# Reading nanobody mutations against an HPr family protein

The target is an HPr family phosphocarrier protein from Thermoprotei, or possibly one domain of it.

Target sequence: MTVEASFKILNRLGLHARPAALFVKTCRKFKSKIVIFKGDRMADAKNILQVLALDVNQGDEIKVVIEGEDEKEAYMEIENLIKKVLPEVDRG

Starting nanobody, numbered sequentially along the chain: QVQLVETGGGLVQPGGSLKLSCAASGSIASFNALGWYRQAPGKQRELVATMDSSGYTDSEDSVKGRFTISRDNAKNTVYLQMNSLKPEDTAVYYCNALRRRGRLEEYWGQGTQVTVSS

Modelled complex:
Amino acid sequence: MTVEASFKILNRLGLHARPAALFVKTCRKFKSKIVIFKGDRMADAKNILQVLALDVNQGDEIKVVIEGEDEKEAYMEIENLIKKVLPEVDRG
Amino acid sequence: QVQLVETGGGLVQPGGSLKLSCAASGSIASFNALGWYRQAPGKQRELVATMDSSGYTDSEDSVKGRFTISRDNAKNTVYLQMNSLKPEDTAVYYCNALRRRGRLEEYWGQGTQVTVSS
Repeated sequence: MTVEASFKILNRLGLHARPAALFVKTCRKFKSKIVIFKGDRMADAKNILQVLALDVNQGDEIKVVIEGEDEKEAYMEIENLIKKVLPEVDRG
Repeated sequence: QVQLVETGGGLVQPGGSLKLSCAASGSIASFNALGWYRQAPGKQRELVATMDSSGYTDSEDSVKGRFTISRDNAKNTVYLQMNSLKPEDTAVYYCNALRRRGRLEEYWGQGTQVTVSS
């Protein structure tokens, strides 16, 4: 079973610097496998250098694919992070 | 196909400084992300600092304000400047670099020992 969702990145730095570190730390809390895509480019969401190498900037869209026992919990926290937490802590 | 070799580790007193170097056998400018990790005895390898292709850097909370990642593309070298060293910083330090050439390529160095002891 898998969860797939797409998100527009709203925060100023996108998935760079501290926002990226927070995103990866959040993903690492879950047992599920979490992969993100920018177009056809893929990164393991639990690997900070892979996430940084995607070059996700403000306004970009990413697809998140989650598979595992806690996939629903992971989805809910990732959605809250992208839509609420990151825009609040990294205004722009 | 790219080798990363760390140097600059050693024994240092608390409060001292060290600058680690990570020499790449190929162009460092082609990498999309660079990082330093460390592994202390009995612990898991942990992230220390990162740099992306845009030049943004970040350091983990435990070393924030004390450690700075940088690079010199002309010398194909990544650096970790470590200041105000503490015994807790004792670890093997590893260089990590990623680039995309069709596939995502990930490279690791063999590590260099840093020991902080009074």

Every structure and binding effect described here is predicted by computation, not measured in a laboratory.

## Trial 1: E105D

Does E105D send binding up, send it down, or leave it flat?

Result: Flat, by prediction. Neither glutamate nor the shorter aspartate at this CDR3 position keeps a steady contact with the target, and the charge is unchanged, which probably explains the tolerance. The parent sequence, meaning the best design so far and the basis for each new mutation, remains the starting nanobody.

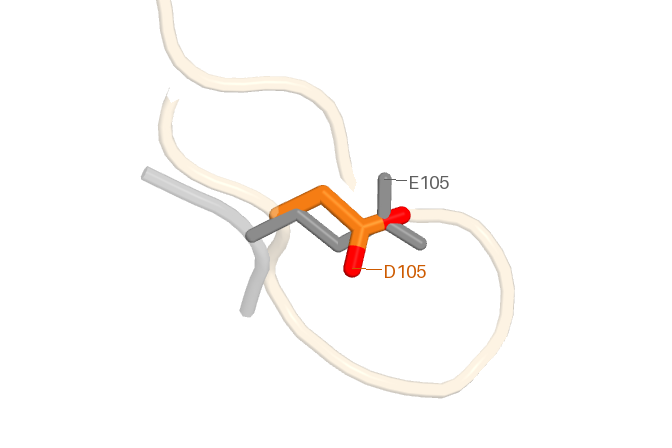
E105D has no target residue near enough to draw; in the close-ups the old side chain is gray, the new one orange and target residues blue. Here and below, any dashes link polar atoms that lie close in one sampled model; some don't hold up in repeat predictions, and the text doesn't count them.

## Trial 2: S59I

Is binding to the target preserved in the S59I variant?

Result: Yes, predicted binding is essentially preserved. Ser59 in CDR2 makes a backbone hydrogen bond to the target's Arg18, and Ile59 does the same. A bond made through the backbone can survive a very different side chain. With no clear gain, the parent sequence stays.

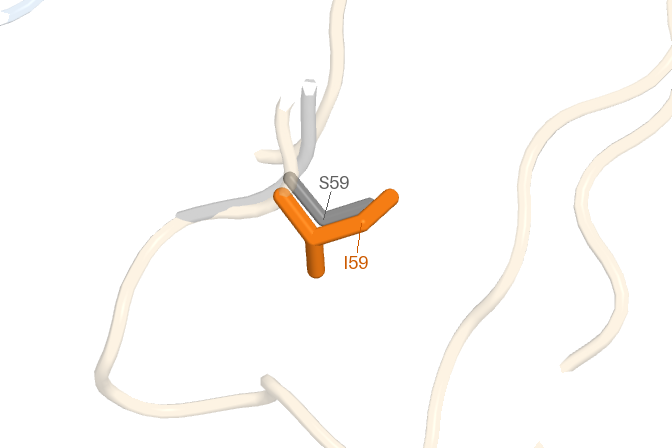
S59I, with no target residue close enough to be shown.

## Trial 3: D52Y

Should we worry that D52Y might wreck binding?

Result: Yes, binding is predicted to worsen greatly. Asp52 in CDR2 hydrogen-bonds to the target's His16 and lies against both that residue and Leu52. The tyrosine variant yields no reliable binding pose, so its contacts cannot be read. Plausibly, a bulky ring cannot stand in for a short carboxylate beside the histidine. The mutation is dropped.

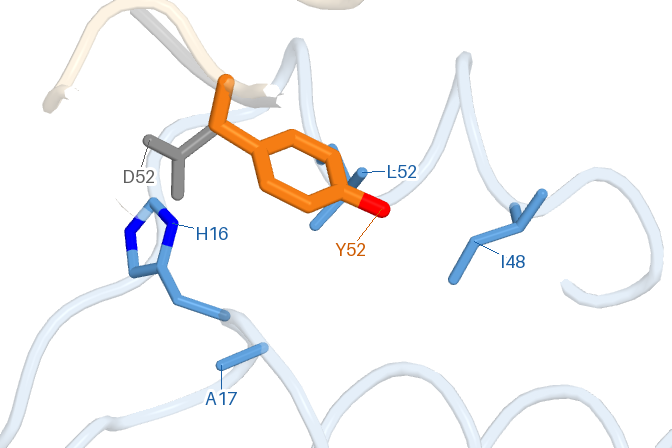
D52Y laid onto the parent's pose, with target His16, Ala17, Ile48 and Leu52.

## Trial 4: N32S

Would N32S tighten or loosen the grip on the target?

Result: Likely neither, according to the prediction. Asn32 in CDR1 rests against the target's Ala53, and serine, also small and polar, keeps that contact. The backbone hydrogen bond from the binder's Ser59 to target Arg18 disappears without evident cost. The parent sequence keeps Asn32.

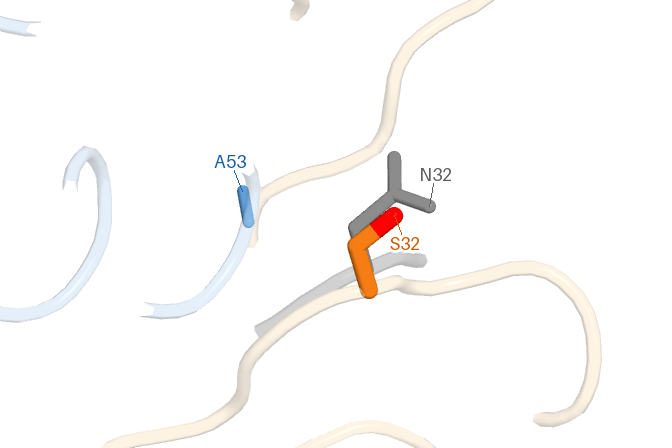
N32S beside target Ala53.

## Trial 5: R100T

Up, down or flat: how does R100T affect binding?

Result: Predicted binding goes down. Arg100 in CDR3 lies along the target's Arg41, despite their shared positive charge, and hydrogen-bonds to the backbone of target Met42. Threonine removes the repulsion and hydrogen-bonds to Arg41 and the Ala53 backbone, but gives up the bond to Met42.

Farther away, the binder's Ala33 and Thr50 gain nonpolar contacts, while its Tyr56 loses target His16 and its Asp58 stops nestling against Ala17 and Arg18. The long arginine may help hold the binder in position, so relieving a like-charge pairing need not pay. Arg100 stays.

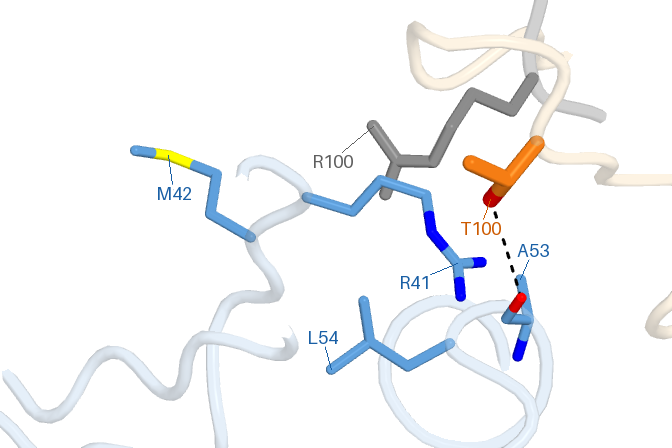
R100T with target Arg41, Met42, Ala53 and Leu54.

## Trial 6: D52A

Does the D52A variant preserve binding?

Result: No, predicted binding is greatly reduced. Alanine cannot make the hydrogen bond from the binder's Asp52 to target His16, and no dependable pose emerges. Since a small replacement fails just as a large one does, crowding cannot be the whole explanation. The carboxylate itself seems to matter, and the parent sequence retains it.

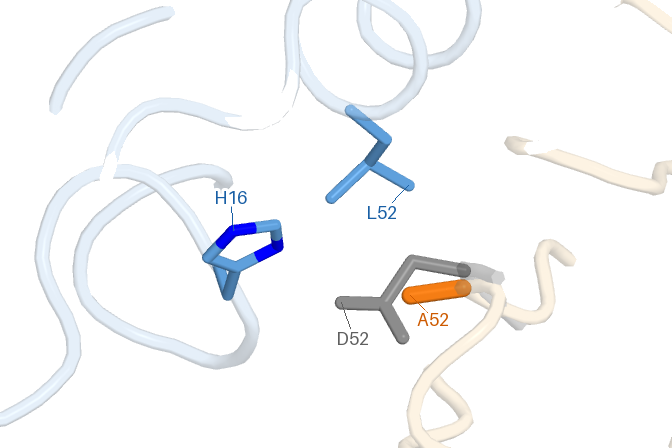
D52A with target His16 and Leu52.

## Trial 7: T50M

Is there reason to fear that T50M harms binding?

Result: Yes, binding is expected to weaken. Thr50 in CDR2 sits against Ile48 and Leu52 on a target helix. Methionine suits these nonpolar partners and touches both, but its neighbors shift. The binder's Leu47 loses Ile48, its Tyr56 moves from Leu13 to Ala17, and its Asp52 trades the His16 hydrogen bond for one to the Ala17 backbone. The longer side chain probably disturbs a close fit, and it is not kept.

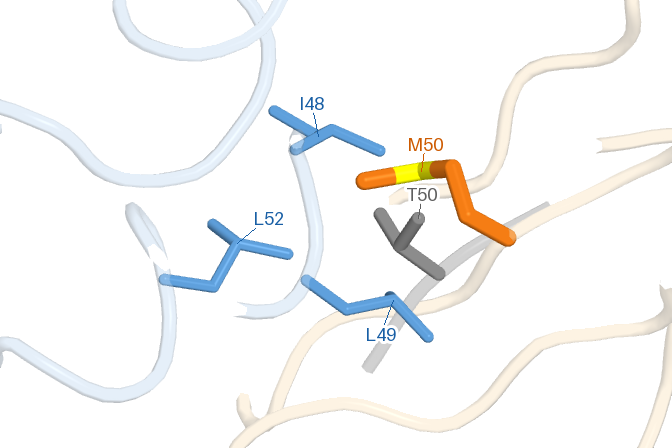
T50M with target Ile48, Leu49 and Leu52.

## Trial 8: D58W

Does D58W make the hold on the target tighter or looser?

Result: Looser, in the prediction. Asp58 in CDR2 contacts the target's Ala17 and Arg18, forming a salt bridge with the arginine. Tryptophan has no charge and settles against target Ala21 and Ile48 instead. Arg18 also loses its salt bridge to the binder's Asp61 and its hydrogen bond to the Ser59 backbone. The new nonpolar contacts apparently cannot repay the loss of this polar network, so Asp58 stays.

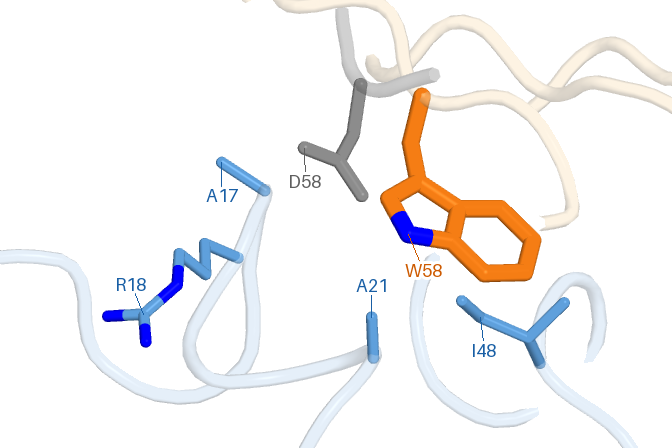
D58W with target Ala17, Arg18, Ala21 and Ile48.

## Trial 9: A33G

With A33G, does binding rise, fall or stay level?

Result: It is predicted to fall. The methyl group of Ala33 in CDR1 presses against the target's Leu49, whereas glycine only grazes that leucine. The binder's Thr50 shifts from target Leu52 to Leu49, and its Asp52 and Tyr56 leave His16 and Leu13, respectively, for Ala17. Even a methyl group may act as a useful spacer, and glycine may also make the loop more flexible. The parent sequence is unchanged.

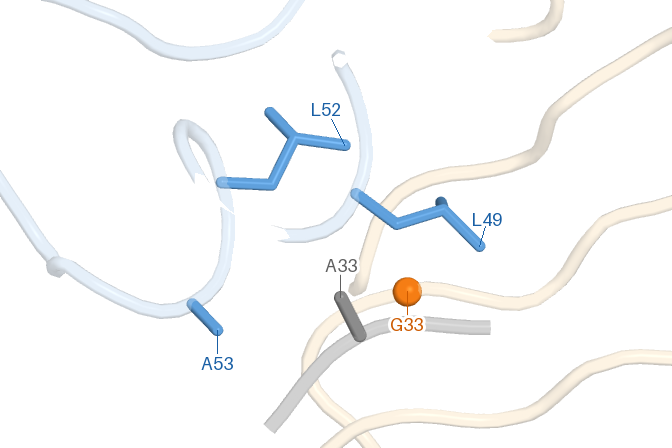
A33G with target Leu49, Leu52 and Ala53.

## Trial 10: E106M

Does binding survive the E106M mutation intact?

Result: No, it is predicted to be far weaker. Glu106 in CDR3 only brushes the target's Asn47, yet with methionine the binder finds no convincing pose. So faint a contact does not explain the loss. The glutamate might support the loop's shape or offer useful charge, but that is conjecture. It stays in the parent sequence.

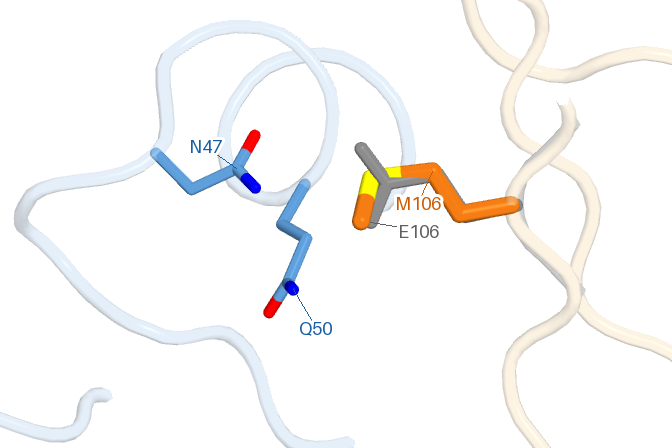
E106M laid onto the parent's pose, with target Asn47 and Gln50.

## Trial 11: G35D

Should G35D make us nervous about binding?

Result: Yes, a large loss of binding is predicted. Gly35 in CDR1 makes only glancing contact with the target's Leu49, and the aspartate variant has no trustworthy pose. Glycine probably leaves room for that leucine, while aspartate would put both extra atoms and a charge beside a nonpolar surface. The mutation is discarded.

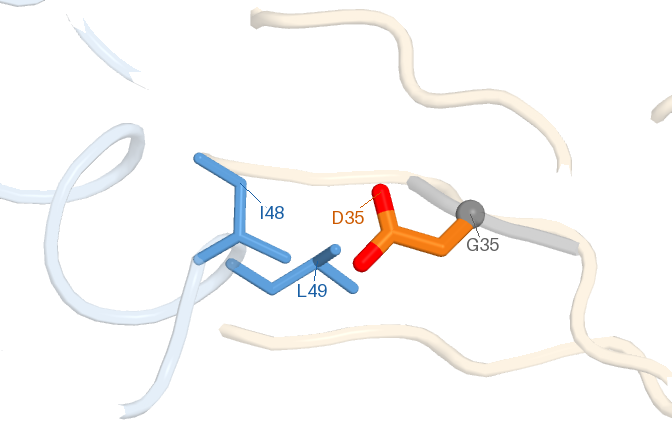
G35D laid onto the parent's pose, with target Ile48 and Leu49.

## Trial 12: G35F

Would G35F strengthen or weaken the grip?

Result: It is predicted to weaken it greatly. Phenylalanine is a better chemical match for the target's Leu49 than aspartate, but again no reliable pose appears. When charged and nonpolar replacements both fail, lack of space is the simplest inference. The binder keeps Gly35.

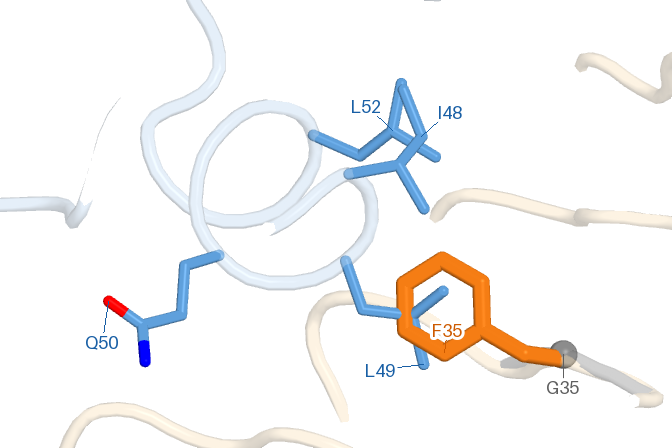
G35F laid onto the parent's pose, with target Ile48, Leu49, Gln50 and Leu52.

## Trial 13: L34F

Is the effect of L34F on binding up, down or flat?

Result: Up, by prediction. Leu34 in CDR1 scarcely meets the target's Leu49, and the same is true of Phe34. The neighboring binder residue Ala33 gains a contact with target Leu52, but that also appears in variants that fare no better, so contacts alone do not explain the gain. This position usually faces a nanobody's core, where a larger ring might brace CDR1. The L34F variant becomes the parent sequence.

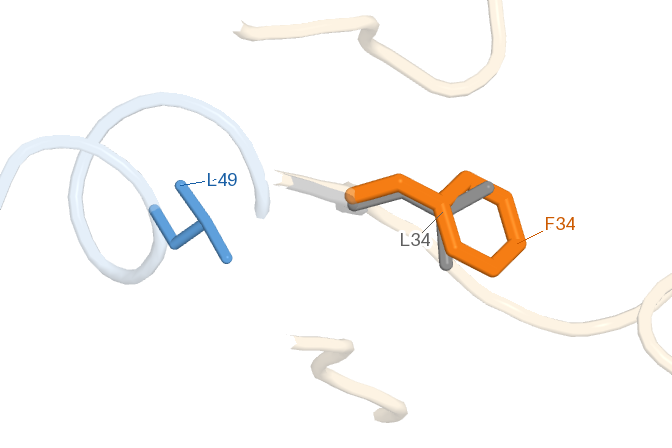
L34F near target Leu49.

## Trial 14: N32F

Is binding preserved when N32F is added to the new parent sequence?

Result: No, predicted binding is reduced. Phe32 touches the target's Ala53, as Asn32 does, but the binder's Arg100 loses its hydrogen bond to the backbone of target Met42. Serine is tolerated here, so the ring's bulk may be what unsettles CDR3. The parent sequence still carries only L34F.

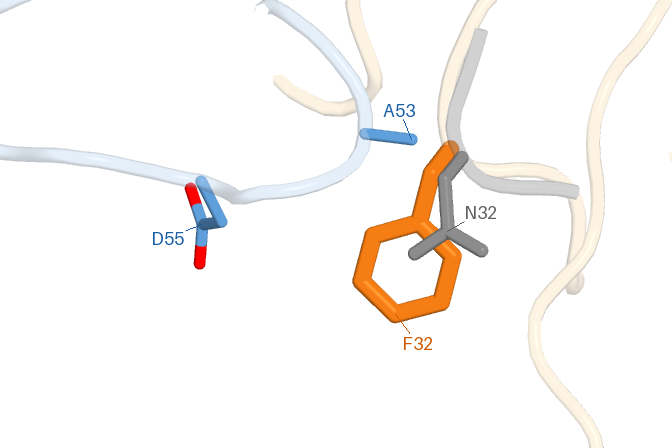
N32F with target Ala53 and Asp55.

## Trial 15: S54D

Need we worry about what S54D does to binding?

Result: Yes, computed binding worsens. Ser54 in CDR2 has no lasting contact with the target, but aspartate brings a negative charge close to the target's Asp55. The binder's Ser59 also loses its hydrogen bond to target Arg18. Because that loss is harmless in N32S, repulsion is the likelier cause. Ser54 stays.

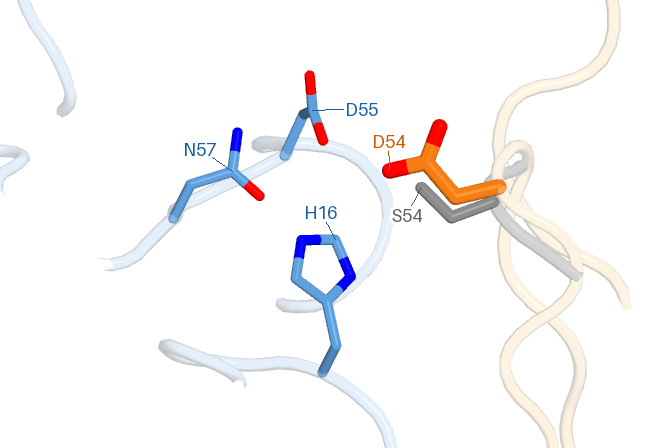
S54D with target His16, Asp55 and Asn57.

## Trial 16: Y56W

Would Y56W tighten the binder's hold or loosen it?

Result: Likely neither, as modelled. Tyr56 in CDR2 lies against the target's Leu13 and His16, while tryptophan lies against Ala17, Arg18 and Ala21. The binder's Asp52 switches its hydrogen bond from His16 to the Ala17 backbone, its Leu47 loses Ile48, and its Arg100 gains a bond to the Ala53 backbone. Gains and losses seem to cancel, and the parent sequence keeps Tyr56.

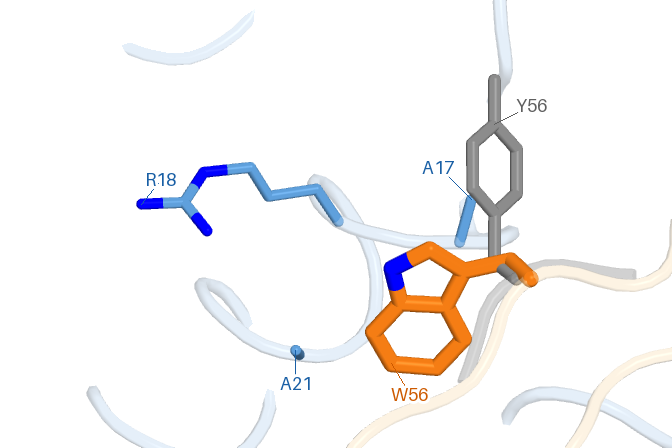
Y56W, with the parent binder laid onto the new pose, beside target Ala17, Arg18 and Ala21.

## Trial 17: L104I

Does L104I move binding up, down or not at all?

Result: Predicted binding goes up. Leu104 in CDR3 leans on the target's Gln50, and isoleucine does too, with no change in contacts elsewhere to explain the gain. Isoleucine is the same size but branches nearer the backbone, which might stiffen the loop or improve the fit. The parent sequence is now L34F+L104I.

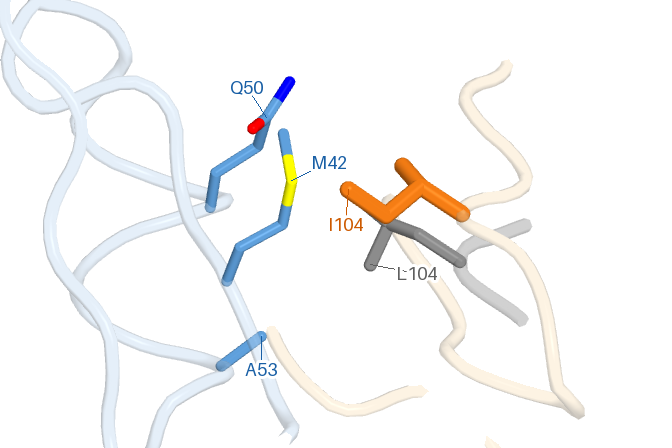
L104I with target Met42, Gln50 and Ala53.

## Trial 18: D52T

Is binding maintained in the D52T variant?

Result: No, it is predicted to drop. In this parent sequence the binder's Asp52 hydrogen-bonds to target His16. Threonine lacks that bond and rests against target Leu52, which the binder's Ala33 no longer reaches. The loss is milder than with tyrosine or alanine, though those were tried in the starting nanobody. All three remove the carboxylate, supporting the inference that it matters here. Asp52 stays.

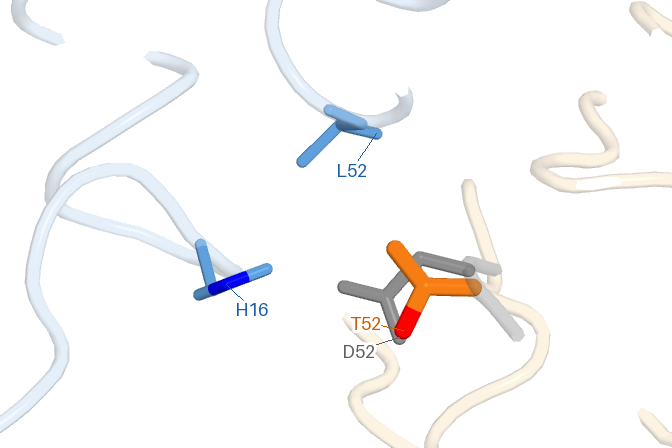
D52T with target His16 and Leu52.

## The resulting design

The best design overall is L34F+L104I, which has a confidently modelled interface and is predicted to bind far better than the starting nanobody.

Final sequence: QVQLVETGGGLVQPGGSLKLSCAASGSIASFNAFGWYRQAPGKQRELVATMDSSGYTDSEDSVKGRFTISRDNAKNTVYLQMNSLKPEDTAVYYCNALRRRGRIEEYWGQGTQVTVSS

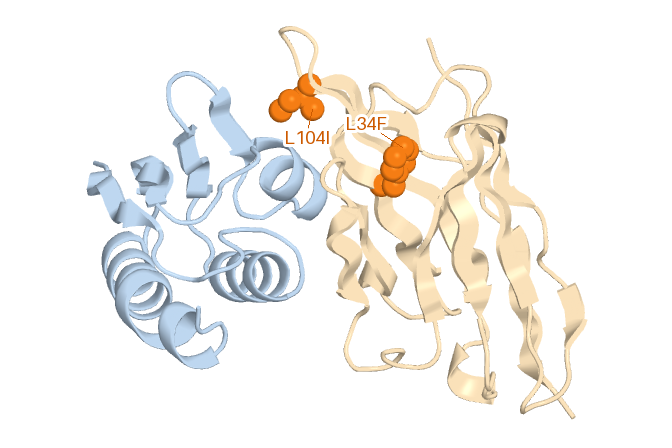
The whole final complex, with the target pale blue, the binder pale orange and the side chains changed by L34F+L104I as orange spheres.

## What this target wants from a binder

The predictions favor a close, uncrowded fit to the target helix bearing Ile48, Leu49, Gln50, Leu52 and Ala53. On the binder, that means a small polar residue at 32, a methyl group at 33, glycine at 35 and compact threonine at 50. Leu47, Asn96 and Leu98 also meet this helix, though none is varied. Isoleucine is preferred over leucine at 104, and phenylalanine over leucine at 34, perhaps for shaping the loops.

Beside that patch, the predictions favor the binder's Asp52 facing target His16, its Asp58 and Asp61 paired with Arg18, an aromatic ring at 56, and Arg100 reaching the Met42 backbone. Binder positions 59 and 105 tolerate the replacements tried.

They disfavor bulk at binder positions 32, 35 and 50, glycine at 33, loss of the acids at 52, 58 or 106, and a negative charge at 54, near the target's Asp55.